# Designing a minibinder against an IS110-family transposase domain

The surface covered by this binder was a set of neighbouring helices and their adjoining loops, where alanines and larger hydrophobic side chains lay among charged residues. It belonged to a bacterial transposase IS116/IS110/IS902 C-terminal domain-containing protein.

Target sequence: MTIGTRLTEVENQIAQAIDAHPDGAIVRSLPGMGTTLAAEFLAAAGGLERFPTPGALASAAGLAPVLQQSGKMNYQRRSYAGNRALKRVFYQSSFCALQHDELSRTFYDRKRKEGKRHHQALIALARRRINVLHAMLRTRTEFHRPTTGAAAA

Starting binder: MEFLERVLKENKEFGEAVFNLVKIVAEYKKKLKKLTEEEKIEIVKSIIKIVLNAFSKEFTEDAKDSIDDELEDDAFKEFYKKNFAKFFE

Computed backbone of the complex, before any changes:
Amino acid sequence: MTIGTRLTEVENQIAQAIDAHPDGAIVRSLPGMGTTLAAEFLAAAGGLERFPTPGALASAAGLAPVLQQSGKMNYQRRSYAGNRALKRVFYQSSFCALQHDELSRTFYDRKRKEGKRHHQALIALARRRINVLHAMLRTRTEFHRPTTGAAAA
Amino acid sequence: MEFLERVLKENKEFGEAVFNLVKIVAEYKKKLKKLTEEEKIEIVKSIIKIVLNAFSKEFTEDAKDSIDDELEDDAFKEFYKKNFAKFFE
Repeated sequence: MTIGTRLTEVENQIAQAIDAHPDGAIVRSLPGMGTTLAAEFLAAAGGLERFPTPGALASAAGLAPVLQQSGKMNYQRRSYAGNRALKRVFYQSSFCALQHDELSRTFYDRKRKEGKRHHQALIALARRRINVLHAMLRTRTEFHRPTTGAAAA
Repeated sequence: MEFLERVLKENKEFGEAVFNLVKIVAEYKKKLKKLTEEEKIEIVKSIIKIVLNAFSKEFTEDAKDSIDDELEDDAFKEFYKKNFAKFFE
């Protein structure tokens, strides 16, 4: 039996700070977004002023619709390190949402029926969730699952 | 400490992420209770590990090992005082 490091008190203190932070609670309300991923988002994204539109956040996360500018990468490709961190957050949270949220799974399944591969469908889901999260942060509202949508089972 | 200091300065996104999270946690904890210096140091170490995980694709395994080693080095206490202590004041 492997027992990892017991840093529960420090981890709890960080979780409490995330839960008390206005953005942290909003981020964590999104299905599939746990305390660790919310902490990673806040760390990598900083304030919302860096991302005035949902498209800016999607671009920063490397999840904007592909530019398809073959060979037209700027010389600052390495400066996208923060983009990979944000991409990881949204990719992982979307994968979690597939397991726990019927609306997310329905969207994913529709993309698969359209011919998208798993990765493409998951990225499409992540883009949708970025738009939702950006709107939630901008309006200072937590996620609200529509009650009529819950009957989709 | 020289490697961690360089990473925080030269990898602007990583450095900003570390300081963003330190600020969030420090401001929250200041409102609740006084922390010991040891507690503050452990919080900052945990934050750096969280952010390192988020940025793991940006670092080689050797670089991640070097950061881990520096976090456990006795010199980290002075590094904390120089770079992070003011956020808990």

The 89-residue binder met this surface mainly through its second and third helices. All structures and binding effects described here were computed, and none was measured. Each round made substitutions in the baseline, the best design up to that point, and was judged against it.

## The second helix and its neighbours

Round 1 combined Glu13Asp and Leu21Met in the binder. Glu13 had skimmed the target's Ser79 to Gly82 stretch, while Leu21 had rested on target Ala39 and Ala43. The variant was predicted to bind more weakly and was dropped. It could not be placed reliably on the target. Flexible methionine may have fitted the alanines less well than leucine, but the shorter acid could also have been responsible.

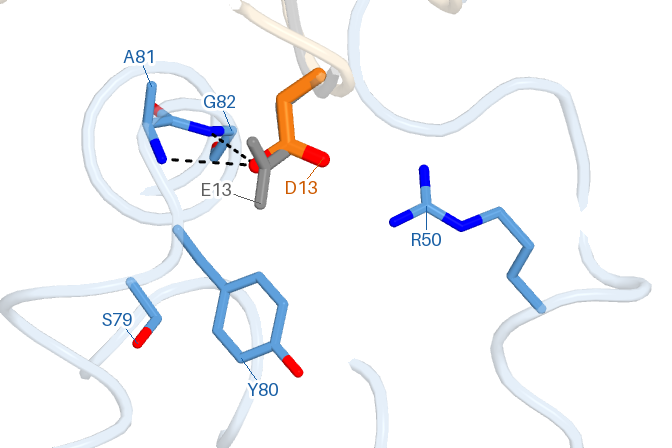
Glu13Asp is shown near target Arg50 and Ser79 to Gly82, with the old side chain gray, the new one orange and target residues blue. Throughout, dashed lines are the polar contacts of just the one model drawn; some don't hold up in repeat predictions, and the text doesn't count them.

In round 2, Lys33Glu reversed the charge of a loop residue with no lasting target contact. The substitution was predicted to be tolerated, and the baseline stood. Glu33 only grazed target Gln13, suggesting that charge mattered little at this edge.

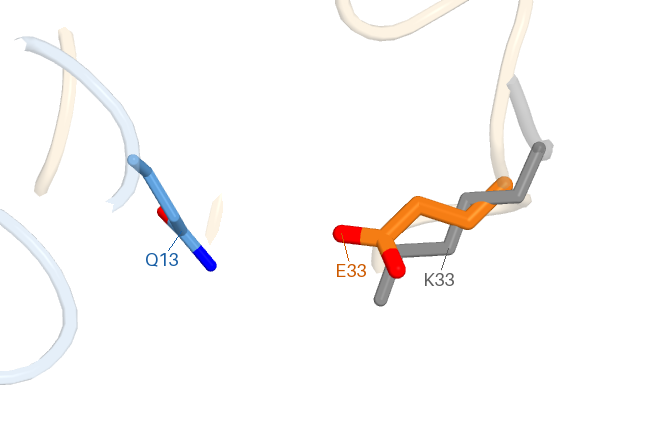
Lys33Glu is shown with target Gln13.

Round 3 tested Ile47Trp in the third helix, where isoleucine had lightly touched target Ile14. Predicted affinity decreased, so isoleucine stayed. No dependable binding arrangement emerged, perhaps because the large, rigid indole lacked room.

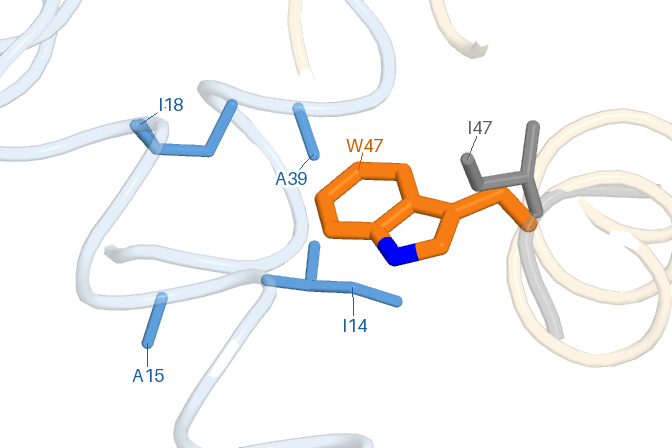
Ile47Trp, laid onto the earlier design's pose, is shown with target Ile14, Ala15, Ile18 and Ala39.

Round 4 paired Tyr28His with Ser46Glu. Tyr28 had lain against target Gln16, Ala17 and Ala20, and Ser46 against target Val10. Predicted affinity was essentially unchanged, and neither substitution was adopted. Histidine kept the same partners, as another flat ring might. Glu46 reached target Val10 and Ile14 but approached the like-charged Glu11. Binder Glu13 and Ile43 also picked up contacts with target Tyr80 and Gln13, respectively.

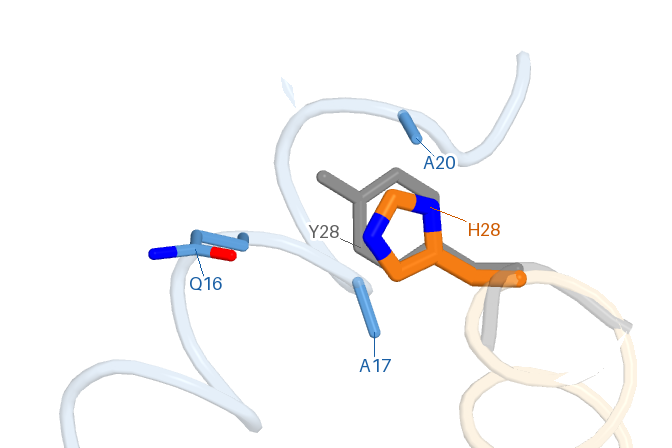
Tyr28His is shown with target Gln16, Ala17 and Ala20.

## The third helix and the central hydrophobic patch

Val25Met and Glu58Tyr came together in round 5. Val25 had nestled against target Ile14 and Ala17, while Glu58 had touched target Ala81 and formed a salt bridge with Arg84. The pair was predicted to be damaging and was discarded. The model found no convincing complex. Crowding at position 25 and loss of the charge pair were both plausible causes.

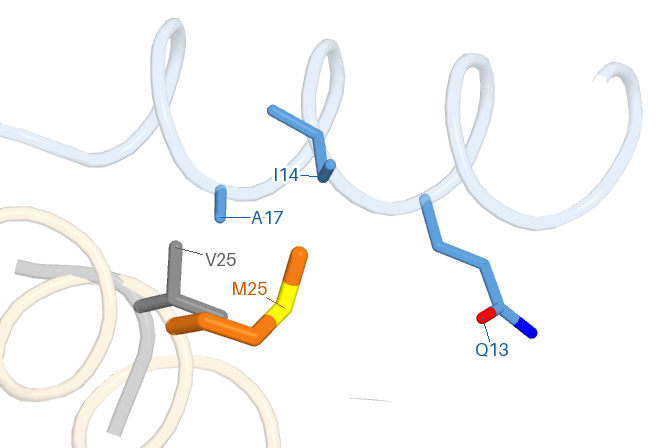
Val25Met is shown with target Gln13, Ile14 and Ala17.

Round 6 introduced Phe55Tyr and Ala63Glu. Phe55 had covered target Ala81, Gly82 and Ala85, whereas Ala63, in the fourth helix, had no regular partner on the target. This design was predicted to bind much more tightly and became the baseline. Tyr55 lay against target Asn83 and Ala85 and hydrogen-bonded to Asn83, although binder Glu58 lost its Ala81 contact and its salt bridge. Glu63 stayed off the interface. Tyrosine's ability to combine ring packing with a polar bond offered a likely explanation, but the two substitutions were not separated.

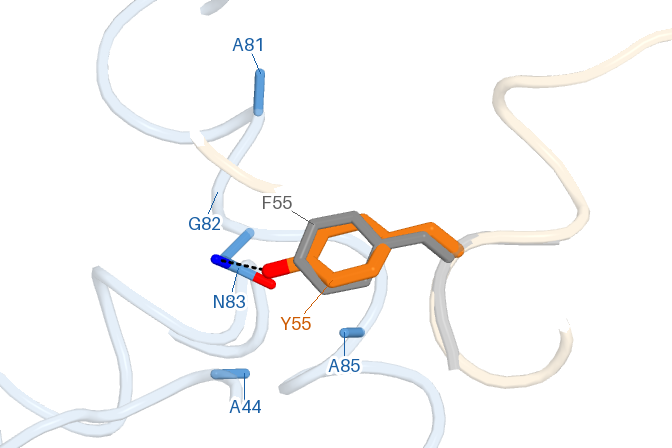
Phe55Tyr is shown with target Ala44, Ala81, Gly82, Asn83 and Ala85.

Round 7 revisited the light contact with target Ile14 through Ile47Tyr. Predicted affinity fell sharply, and the variant was rejected. As with tryptophan, its placement was uncertain, which strengthened the inference that this site could not house an aromatic ring.

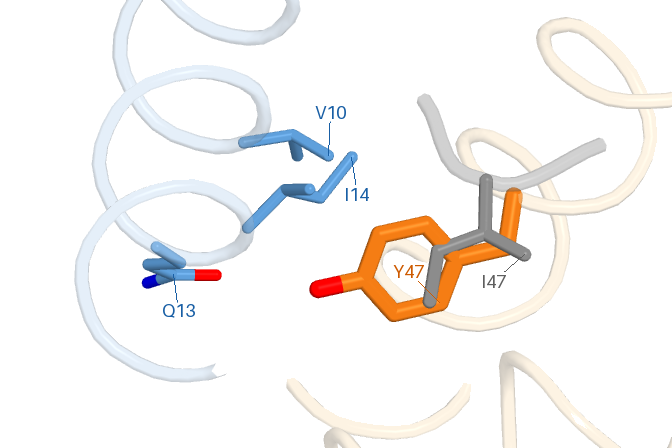
Ile47Tyr is shown with target Val10, Gln13 and Ile14.

In round 8, Ile24His accompanied Tyr28Phe. Ile24 had leaned on target His21 and Leu42, and Tyr28 on target Gln16, Ala17 and Ala20. The combination was predicted to be severely damaging and was not kept. No reliable complex was obtained. A polar ring beside Leu42 may have disturbed hydrophobic packing, though removal of the tyrosine hydroxyl could have contributed.

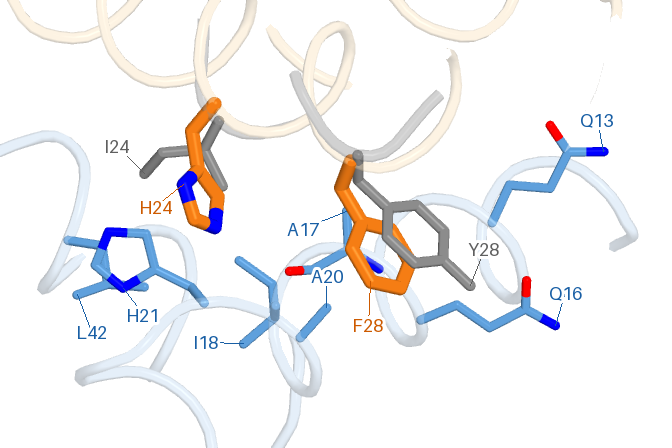
Tyr28Phe and Ile24His, laid onto the earlier design's pose, are shown with target residues including Gln16, Ala17, Ala20, His21 and Leu42.

Round 9 made two conservative substitutions, Leu21Ile and Glu42Asp. Leu21 had sat on target Ala39 and Ala43, and Glu42 had just brushed target Val10. The variant was predicted to bind far more weakly, leaving the baseline in place. Its position on the target was unresolved. Isoleucine branches closer to the backbone than leucine, and aspartate favors helices less than glutamate, so either might have upset the fit.

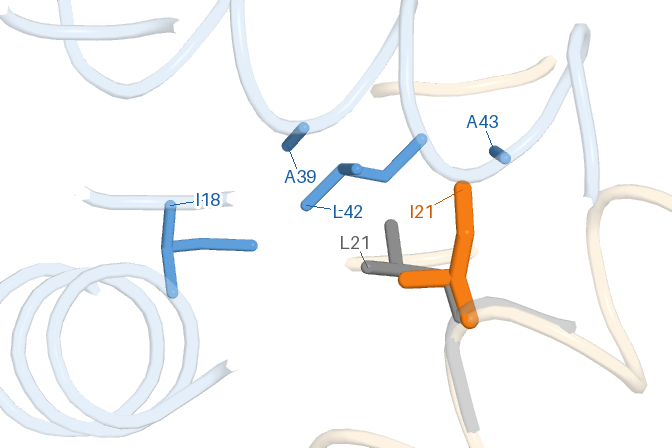
Leu21Ile, laid onto the earlier design's pose, is shown with target Ile18, Ala39, Leu42 and Ala43.

## Contacts along the target's first helix

Round 10 tested Ser46Glu alone. In this baseline, the serine made only glancing contact with target Val10 and Ile14. Predicted affinity increased, and Glu46 was carried forward. The longer side chain settled against both residues, and its methylene groups probably supplied enough packing to outweigh repulsion from target Glu11. In round 4, the accompanying histidine or the different background may have masked this benefit.

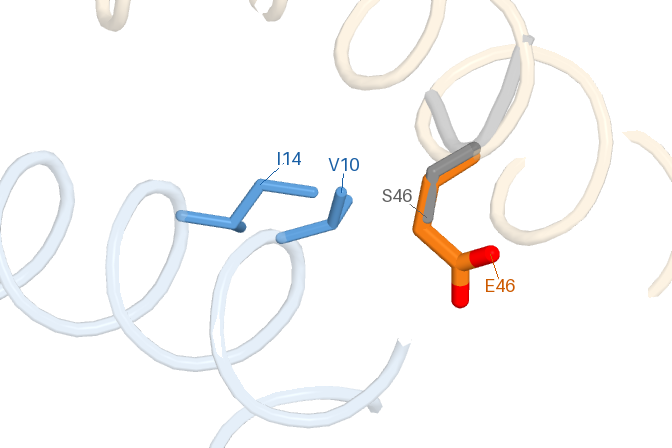
Ser46Glu is shown with target Val10 and Ile14.

Round 11 joined Val25Asn to Glu42Ile. Val25 had been touching target Ala17, and Glu42 target Arg6. A large decrease in predicted affinity ruled the pair out. Asn25 met target Ile14 and Ala17, and Ile42 met Arg6 and Val10. Elsewhere, binder Asn20 lost its packing against target Ala43, Tyr55 its hydrogen bond to Asn83, and Glu58 its contact with Arg84. The added local contacts may have been poor ones, placing an amide against hydrocarbon and removing an acid from beside an arginine.

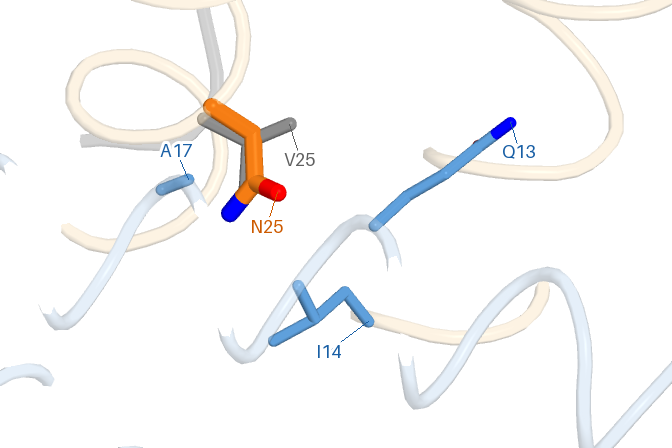
Val25Asn is shown with target Gln13, Ile14 and Ala17.

Ile47Met and Lys57Leu were examined in round 12. The original residues had made marginal contact with target Ile14 and Arg84, respectively. The pair was predicted to be tolerated but, offering no clear gain, was not retained. Met47 pressed more fully on Ile14, while Leu57 remained peripheral. A slender, flexible chain apparently fitted where the rings had not.

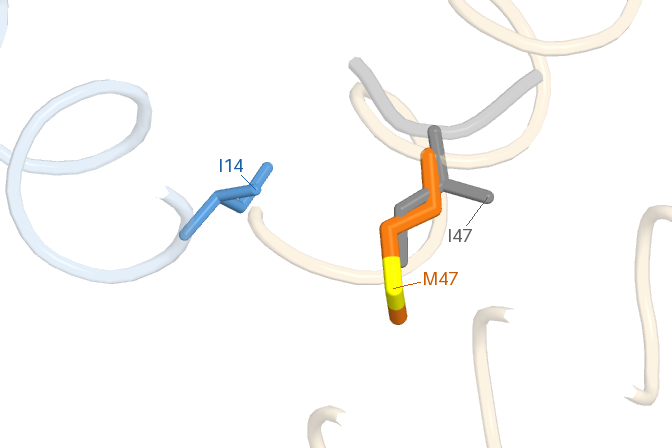
Ile47Met is shown with target Ile14.

Round 13 tested Tyr28Lys. The tyrosine had spanned target Gln16, Ala17 and Ala20 and by then also hydrogen-bonded to Gln16. The variant was predicted to bind much more weakly, so tyrosine remained. Lys28 reached only the two alanines. Farther away, binder Tyr55 and Glu58 gained contact with target Ala81 but lost, respectively, the Asn83 hydrogen bond and the Arg84 contact. Together with the tolerance for histidine in round 4, this suggested that a flat ring suited the shallow site better than a charged chain.

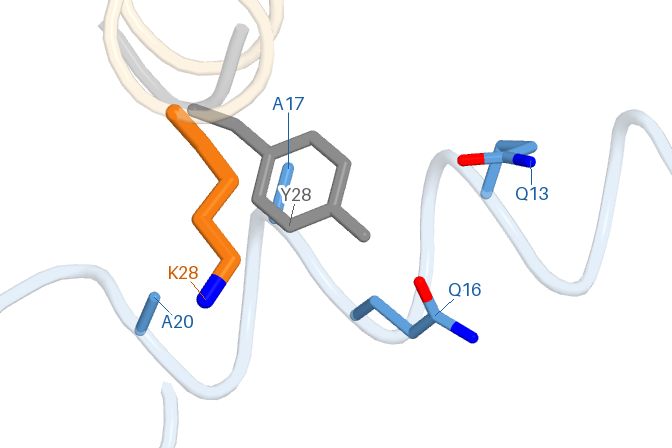
Tyr28Lys is shown with target Gln13, Gln16, Ala17 and Ala20.

## The two ends of the interface and the supporting helices

Round 14 combined Ile24Lys with the reversion Tyr55Phe. Ile24 had contacted target Ala17, His21 and Leu42, while Tyr55 had touched target Ala85 and hydrogen-bonded to Asn83. Predicted affinity dropped steeply, and both substitutions were abandoned. The binder had no well-defined position on the target. Burying a charge at position 24 was probably costly, but the missing hydroxyl could also have mattered.

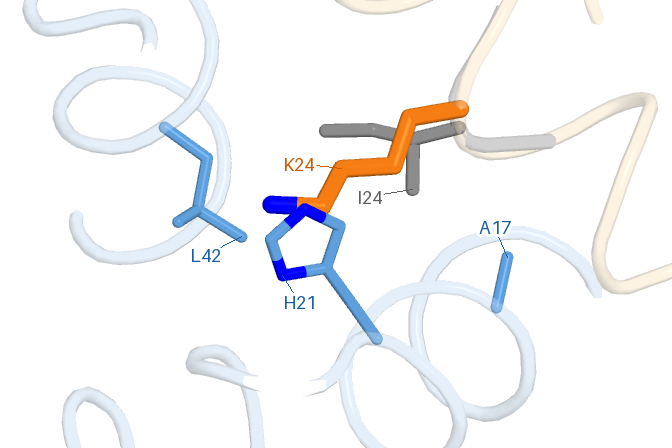
Ile24Lys, laid onto the earlier design's pose, is shown with target Ala17, His21 and Leu42.

Round 15 replaced two lysines through Lys29Leu and Lys57Glu. Lys29 had no persistent target contact in this baseline, and Lys57 only skirted target Arg84. The pair was predicted to be advantageous and entered the baseline. Leu29 packed against target Gln13, and binder Val25 regained target Ile14, although Tyr28 lost its hydrogen bond. Glu57 still made little contact with Arg84. Added packing, a more complementary charge or both could have explained the gain.

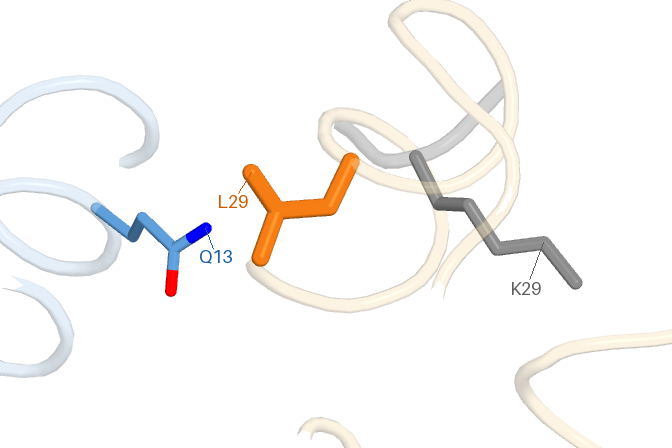
Lys29Leu is shown with target Gln13.

In round 16, Glu70Phe and Phe84Leu altered the binder's fourth and fifth helices, where neither original residue consistently touched the target. The design was predicted to bind more tightly, and both substitutions were kept. The new side chains also stayed off the interface, yet binder Tyr55 gained contacts with target Ala44 and Ala81, and Glu58 recovered its salt bridge to Arg84. Direct contacts did not explain the effect, which may have arisen from repacking within the binder.

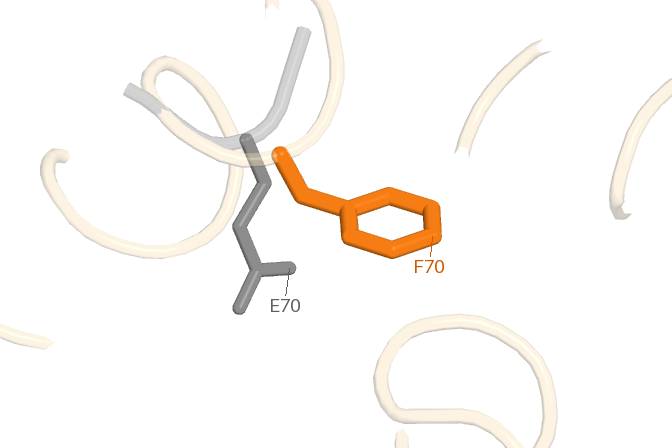
Glu70Phe is shown, with no target residue close enough to be drawn.

## The resulting interface

The best design carried Lys29Leu, Ser46Glu, Phe55Tyr, Lys57Glu, Ala63Glu, Glu70Phe and Phe84Leu. It had a confidently modelled interface and was predicted to bind far more tightly than the starting binder.

Final binder: MEFLERVLKENKEFGEAVFNLVKIVAEYLKKLKKLTEEEKIEIVKEIIKIVLNAYSEEFTEDEKDSIDDFLEDDAFKEFYKKNLAKFFE

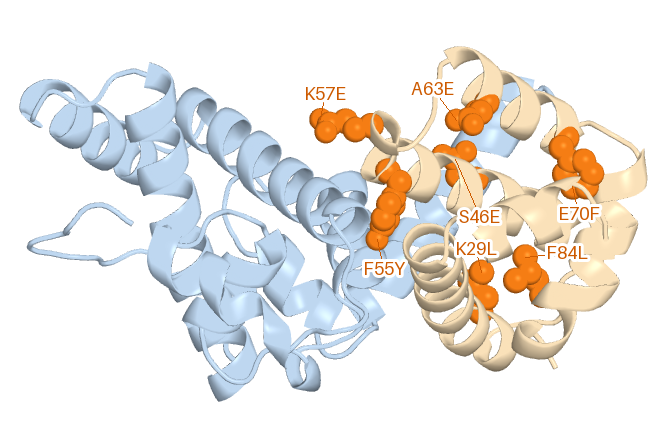
The final complex is shown with the target pale blue, the binder pale orange and the side chains that differ from the start as orange spheres.

The predictions favored an aliphatic center, with binder Leu21 on target Ala39 and Ala43, Ile24 on His21 and Leu42, and Val25 and Ile50 on Ile14. Rings flanked it, with binder Tyr28 over target Gln16, Ala17 and Ala20, and Tyr55 over Ala44, Ala81 and Ala85. The Asn83 hydrogen bond was absent from the final model, so the case for the Tyr55 hydroxyl remained uncertain.

Around this center, the predictions favored the reach of binder Glu46 across target Val10 and Ile14 and, as a pair, Leu29 by target Gln13 and Glu57 by Arg84. Binder Glu16 and Glu58 formed salt bridges with target Arg50 and Arg84, while Asn20 and Asn53 hydrogen-bonded to the target's Ala43 backbone and Glu40, respectively.

The choices most clearly disfavored by the predictions were aromatic rings at binder position 47 and lysine at 28. Polar or charged residues at 24 and 25, methionine at 25 and reshaping of Leu21 also appeared best avoided, although each had been tested only alongside another substitution.